# Mutating a minibinder against a C-type lectin domain

The target is a C-type lectin domain-containing protein from Percomorphaceae.

Target sequence: DLMSVLFLFTVSCVTGCPSGWTRYGQRCFFVDTRHLTMAELSCISHGGNLASIHSSWENLCIRHLIYQTCRAYVTAWIGLFDAIQEGKWMWTDGSRVAYTSWGSGEPNNVGHGGEHCTEINWGGSHYWNDIPCHFRKPFVCARKL

Starting minibinder sequence: GTSAENARNFKVLELLLKVIEKNAAKLEPGEESDDVEELIEEARELLKPLRKKVARQAAEDDQ

All structures and outcomes here are computed rather than measured, so treat them as plausible but unverified predictions.

## Round 1: Leu13Lys + Val19Thr

If I had to sum up the prediction for Leu13Lys + Val19Thr in a word, it'd be worse. Both positions are on the binder's first helix. In the starting design, our first baseline, Leu13 nestles among the target's Met38, Glu40, Leu41 and Ile44, while Val19 meets the target's Ala83, His116 and Cys133. The mutant cannot be placed reliably on the target. Adding polarity at two hydrophobic contacts is a plausible cause, though either mutation could be responsible.

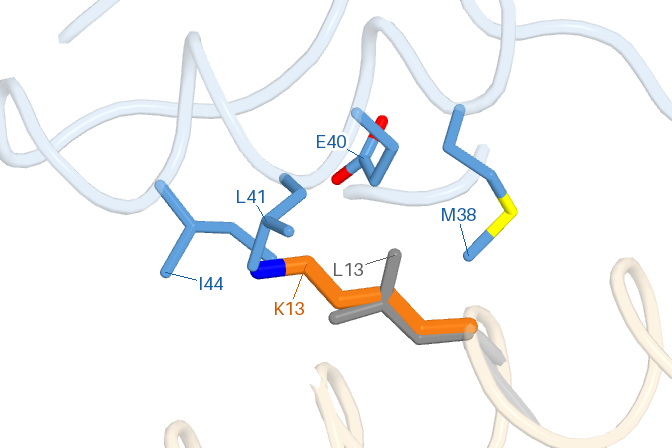
Leu13Lys overlaid on the baseline pose, with the old side chain in gray, the new one in orange, and target residues Met38, Glu40, Leu41 and Ile44 in blue. Dashes in these pictures mark polar contacts in a single prediction; the text goes by what most predictions agree on, which may be fewer bonds.

## Round 2: Val36Thr

If Val36Thr is tested, it should come out behind the baseline. Val36, on the binder's second helix, rests against the target's His134. Threonine has nearly the same shape but trades a methyl group for a hydroxyl. The mutant's binding geometry is uncertain, but a loss from so small a change suggests that this spot prefers a nonpolar side chain.

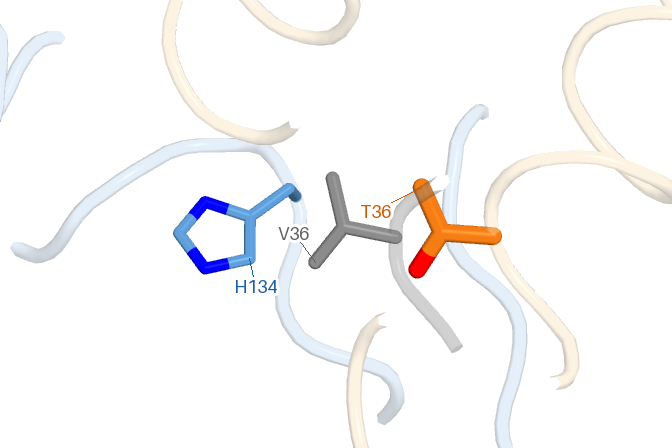
Val36Thr beside the target's His134.

## Round 3: Asn23Glu

The Asn23Glu mutant is predicted to bind the target far more avidly than the baseline. Asn23, late in the binder's first helix, hydrogen-bonds to the backbone of the target's Gly114. Glutamate instead lies along the target's Pro132, Cys133 and His134, hydrogen-bonding to the backbone of Cys133 and His134 and to the histidine side chain.

The extra methylene probably brings the carboxylate within reach of this loop, where backbone NH groups make natural partners. Elsewhere, binder Arg8 gains contact with target Gly94, and binder Ala43 loses contact with target Met38. Asn23Glu joins the baseline.

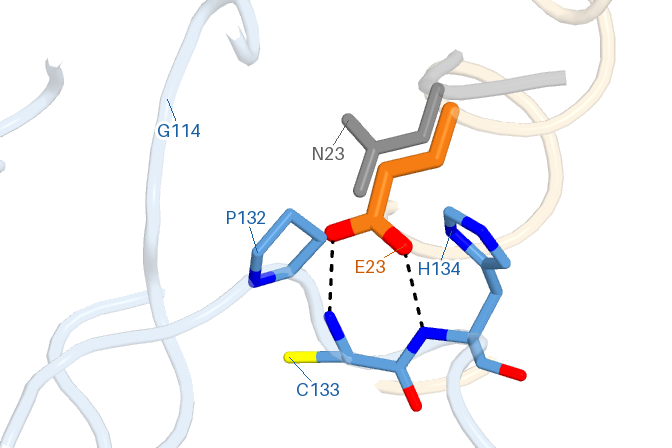
Asn23Glu with target residues Gly114, Pro132, Cys133 and His134.

## Round 4: Leu16Ala + Ile20Tyr

Leu16Ala + Ile20Tyr is likely a major setback. On the binder's first helix, Leu16 leans on the target's Glu40 and Phe81, and Ile20 fits among the target's Thr37, Met38, Cys133 and His134. No dependable arrangement emerges for the mutant. Alanine may leave a hollow while tyrosine crowds its surroundings, but this round cannot separate the two effects.

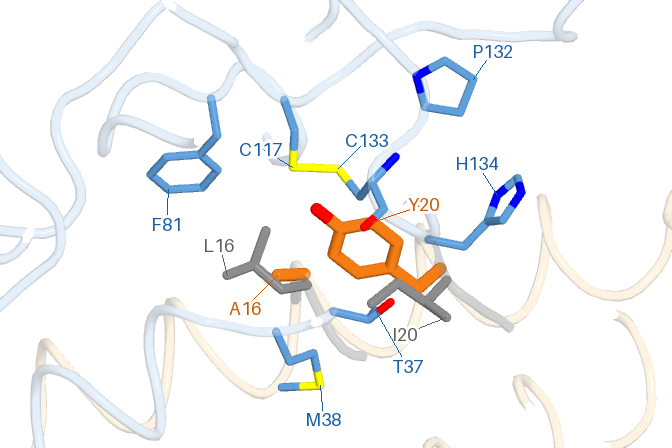
Leu16Ala + Ile20Tyr overlaid on the baseline pose, near target residues including Thr37, Met38, Phe81, Cys133 and His134.

## Round 5: Val36Gln

Bearing the Val36Gln substitution, the binder is expected to bind the target much less strongly. Glutamine touches the target's His134 just as valine does, so the contacts alone don't explain the drop. Together with Val36Thr, it suggests that polar side chains are poor substitutes for a compact hydrophobic one here.

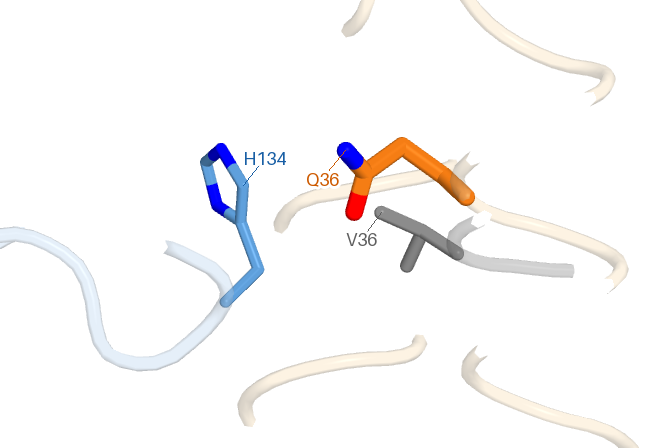
Val36Gln next to the target's His134.

## Round 6: Val19Lys + Leu27Arg

In brief, the forecast for Val19Lys + Leu27Arg is much worse. Binder Val19 sits against the target's Ala83, His116 and Cys133, whereas Leu27, in a binder loop, only grazes the target's His134. Where the mutant would sit is unclear. A long, charged lysine in valine's small niche is the more obvious suspect, but neither mutation is tried alone.

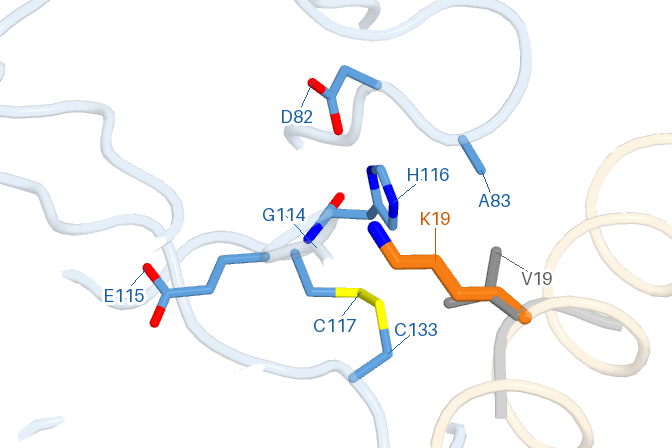
Val19Lys superimposed on the baseline pose, with target residues including Ala83, His116 and Cys133.

## Round 7: Glu5Arg + Glu23Asp

If Glu5Arg + Glu23Asp is tested, it should finish far behind the baseline. Glu5, early in the binder's first helix, brushes the target's Lys144, and arginine there finds no lasting partner. Binder Asp23 still touches the target's His134, but loses glutamate's hydrogen bonds and its contacts with the target's Pro132 and Cys133. Aspartate has the same charge and is one methylene shorter, so reach probably matters, although Glu5Arg may share the blame.

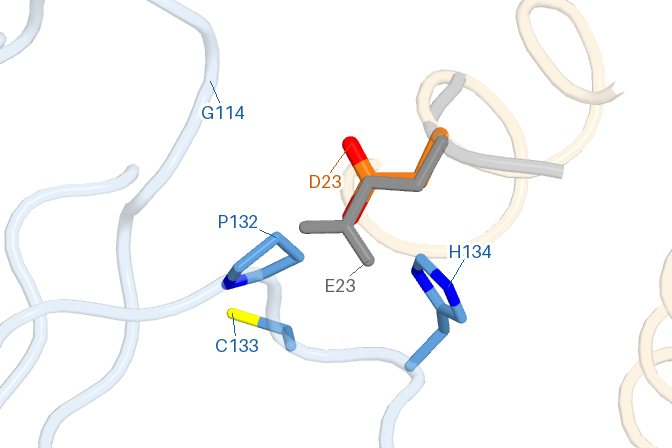
Glu23Asp with the target's Gly114, Pro132, Cys133 and His134.

## Round 8: Leu13Trp

The Leu13Trp mutant is predicted to bind much less avidly than the baseline. Leucine fits against the target's Met38, Glu40, Leu41 and Ile44, while the tryptophan version has no well-defined bound position. Hydrophobic character alone appears insufficient: the large, rigid indole probably cannot fit where leucine does.

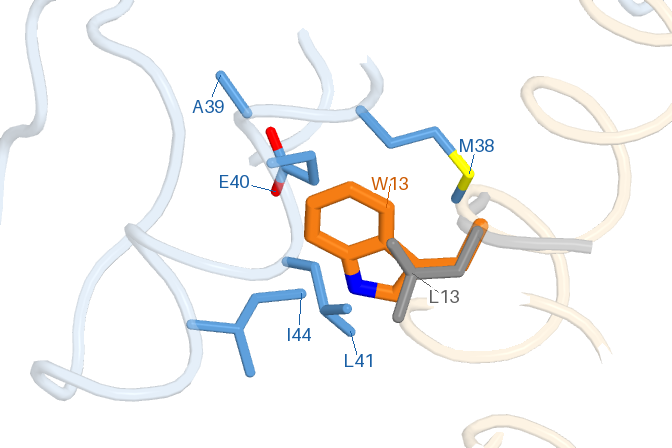
Leu13Trp overlaid on the baseline pose, among target residues Met38, Ala39, Glu40, Leu41 and Ile44.

## Round 9: Leu15Ala + Leu46Phe

Leu15Ala + Leu46Phe is likely an improvement. On the binder's first helix, Leu15 touches the target's Ile84, and the smaller alanine touches both Ala83 and Ile84. On the second helix, Leu46 meets the target's Leu41, and phenylalanine extends that contact to Ile44. Binder Lys11 also picks up target Ile84, and binder Ala43 regains target Met38.

Alanine may let the first helix settle closer while the aromatic ring covers more of the hydrophobic face of a target helix. The credit belongs to the pair, and both enter the baseline.

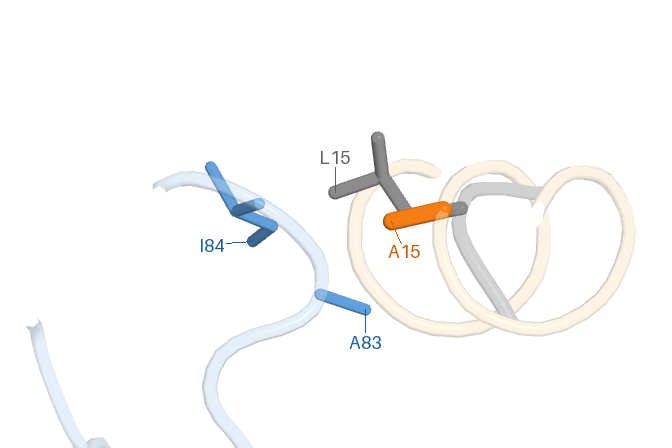
Leu15Ala beside target residues Ala83 and Ile84.

## Round 10: Leu17Phe

With the Leu17Phe substitution, the binder is modelled as binding less strongly. This first-helix position makes only glancing contact with the target's Met38, whether it holds leucine or phenylalanine. The ring adds bulk without finding a new partner, and the contacts offer no clear reason for the loss.

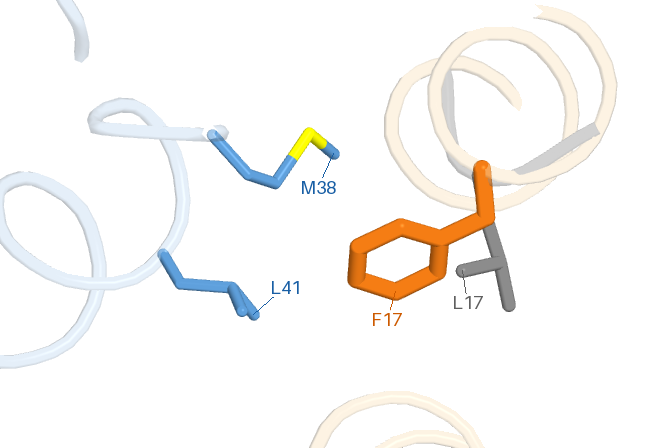
Leu17Phe near the target's Met38 and Leu41.

## Round 11: Leu16Tyr

My one-word summary of the prediction for Leu16Tyr would be worse. Tyrosine keeps leucine's contacts with the target's Glu40 and Phe81 and adds Met38 and Cys117. Meanwhile, binder Val12 gains target Glu40, and binder Ile20 loses target Thr37. Touching more residues need not mean fitting better: the ring may nudge the helix out of place, or its hydroxyl may be costly to bury.

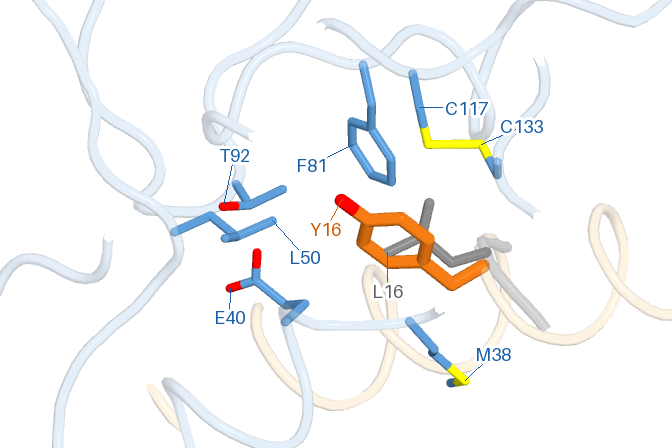
Leu16Tyr among target residues including Met38, Glu40, Phe81 and Cys117.

## Round 12: Val12Ile

Put to the test, Val12Ile should trail the baseline. At this first-helix position, both side chains lie against the target's Phe81 and Thr92, so the contacts leave the result unexplained. Perhaps valine already fills the available space.

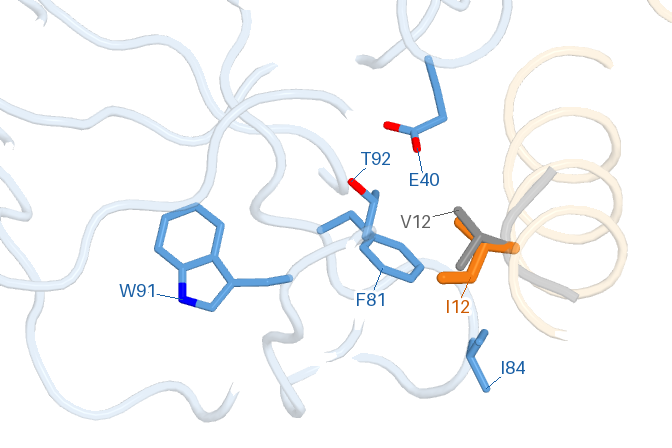
Val12Ile with target residues Glu40, Phe81, Ile84, Trp91 and Thr92.

## Round 13: Arg8Asp + Glu23Ile

The Arg8Asp + Glu23Ile mutant is expected to bind far less avidly than the baseline. Toward opposite ends of the binder's first helix, Arg8 hydrogen-bonds to the backbone of target Asp93, and Glu23 to that of target Cys133 and His134. The mutant's placement is unresolved, but chemistry suggests two problems. Isoleucine's side chain cannot hydrogen-bond, and aspartate would put a negative charge near the target's Asp93. Their separate costs are unknown.

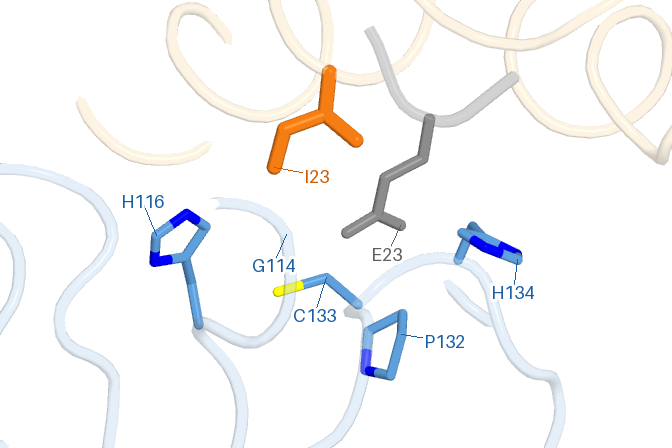
Glu23Ile with target residues Gly114, His116, Pro132, Cys133 and His134.

## Round 14: Leu16Asn

Leu16Asn is likely a large step backward. Leucine lies against the target's Glu40 and Phe81, and with asparagine there is no trustworthy picture of the complex. A polar amide is probably a poor partner for the phenylalanine ring. Taken with Leu16Tyr, this points to a site that is selective about both size and polarity.

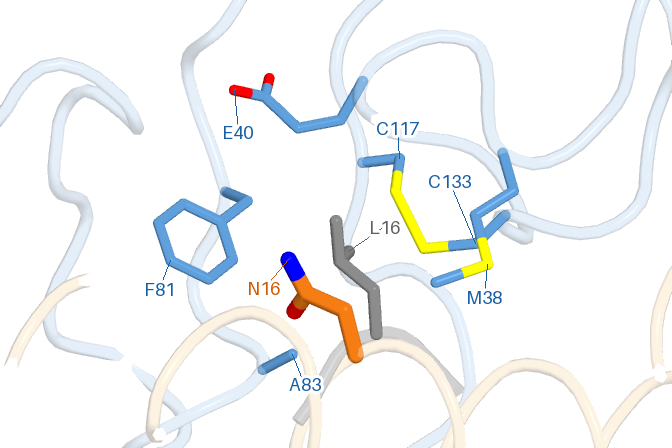
Leu16Asn superimposed on the baseline pose, near target residues including Met38, Glu40 and Phe81.

## Round 15: Leu39Glu

Bearing Leu39Glu, the binder is predicted to bind the target more strongly. Leu39, on the binder's second helix, touches the target's Thr37. Glutamate keeps that contact and reaches further across the target, touching Leu36, hydrogen-bonding to the backbone of Thr37 and Met38, and forming a salt bridge with Arg136.

Accessible backbone beside a positive charge is a good setting for a carboxylate. These gains apparently outweigh the contacts lost between binder Leu13 and target Met38, and between binder Ile20 and target Thr37 and His134. Leu39Glu is carried into the baseline.

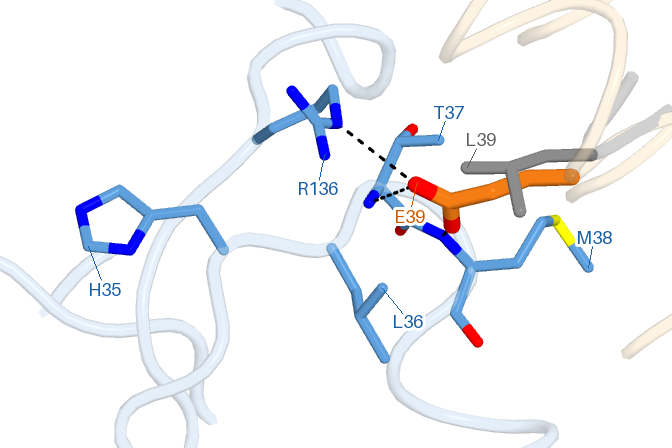
Leu39Glu with the target's His35, Leu36, Thr37, Met38 and Arg136.

## Round 16: Asp35Gln

If I had to sum up the computed effect of Asp35Gln in a word, it'd be neutral. Asp35, on the binder's second helix, forms a salt bridge with the target's Arg136, and glutamine replaces it with a hydrogen bond. That arginine also loses its contact with binder Val36 and its salt bridge with binder Glu39. The new hydrogen bond may compensate, or these interactions may contribute little. The baseline keeps Asp35.

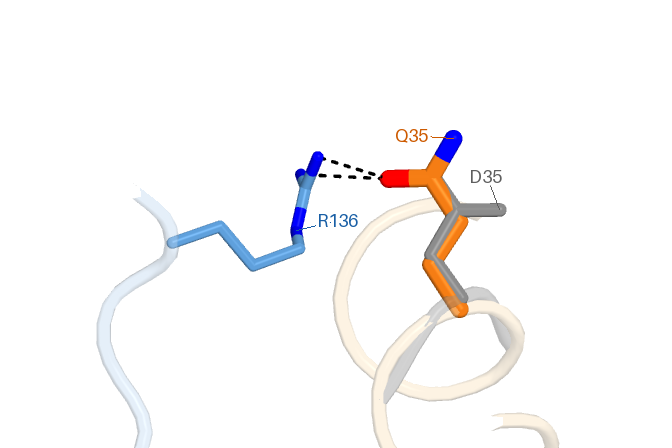
Asp35Gln beside the target's Arg136.

## Round 17: Lys11Ala

If Lys11Ala is tested, it should come out level with the baseline. Lys11, on the binder's first helix, rests against the target's Ile84, which alanine hardly reaches. That contact therefore seems dispensable, but removing it brings no advantage, and Lys11 stays.

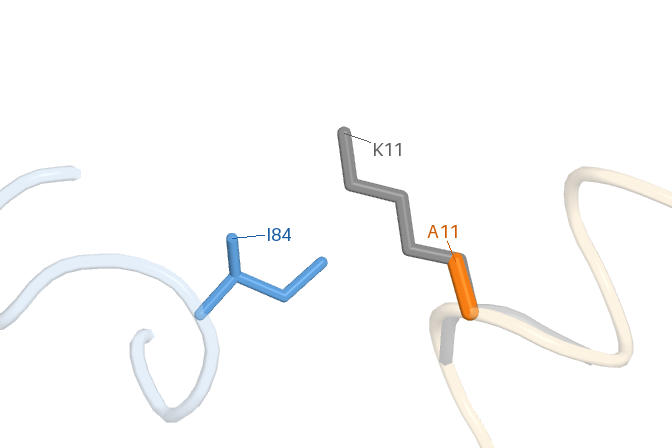
Lys11Ala next to the target's Ile84.

## Round 18: Asn9Phe + Leu16Val

The Asn9Phe + Leu16Val mutant is predicted to bind much less avidly than the baseline. At position 9 on the binder's first helix, phenylalanine keeps the contact with target Ile44 but gives up the hydrogen bond to target Asn49. At position 16, the shorter valine retains target Phe81 but loses Glu40. Binder Ile20 regains target His134, while binder Glu42 parts from target Leu41. The missing hydrogen bond and a looser fit could both contribute.

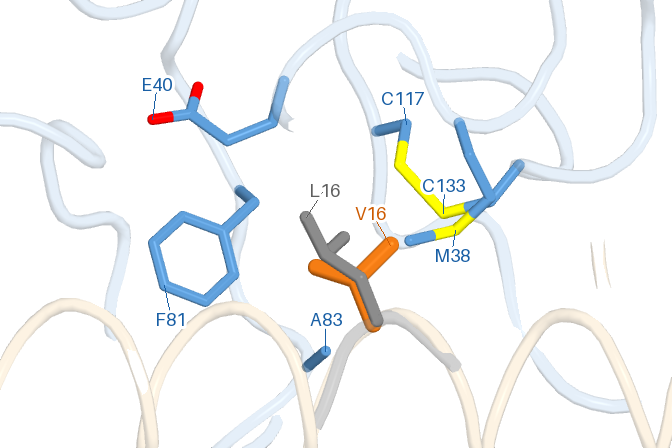
Leu16Val among target residues including Met38, Glu40 and Phe81.

## The best design

The best design of the series is the baseline set in round 15. It carries Leu15Ala + Asn23Glu + Leu39Glu + Leu46Phe and is predicted to be far better than the start.

Final sequence: GTSAENARNFKVLEALLKVIEKEAAKLEPGEESDDVEEEIEEAREFLKPLRKKVARQAAEDDQ

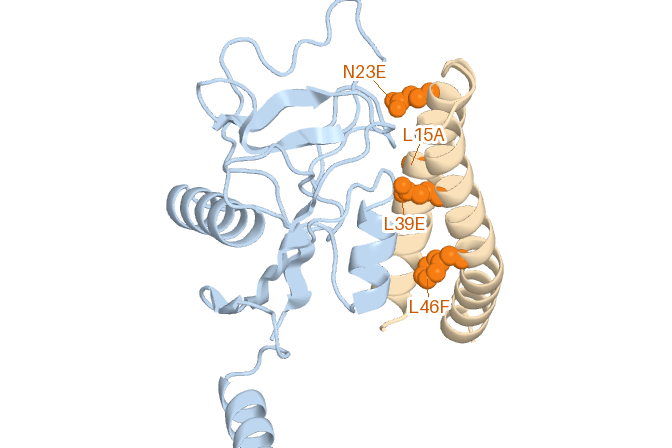
The whole final complex, with the target in pale blue, the binder in pale orange, and side chains that differ from the start as orange spheres.

## What this target wants from a binder

The predictions favor a closely fitted stripe of aliphatic side chains on the binder's first helix. Val12 and Leu16 meet the target's Phe81, Leu13 meets its Leu41 and Ile44, and Val19 and Ile20 meet its Cys133. On the second helix, they favor nonpolar Val36 over threonine or glutamine. They also favor, as a pair, a small Ala15 against the target's Ala83 and Ile84 and an aromatic Phe46 against its Leu41 and Ile44.

Around that core, the predictions reward polar side chains long enough to reach the backbone of the target's loops. Binder Glu23 does this at target Cys133 and His134, giving the largest gain, and binder Glu39 does it at target Thr37 and Met38, beside Arg136. The binder's Arg8 and Asn9 hydrogen bonds look worth keeping too, though neither residue is changed alone. Binder positions 11 and 35 seem more forgiving.

The predictions argue against extra bulk at binder positions 12, 13, 16 and 17, and against polar groups at 16 and 36. Less directly, the paired mutations warn against lysine at 13, polar residues at 19, a smaller residue at 16, tyrosine at 20, and a shorter or nonpolar replacement for Glu23.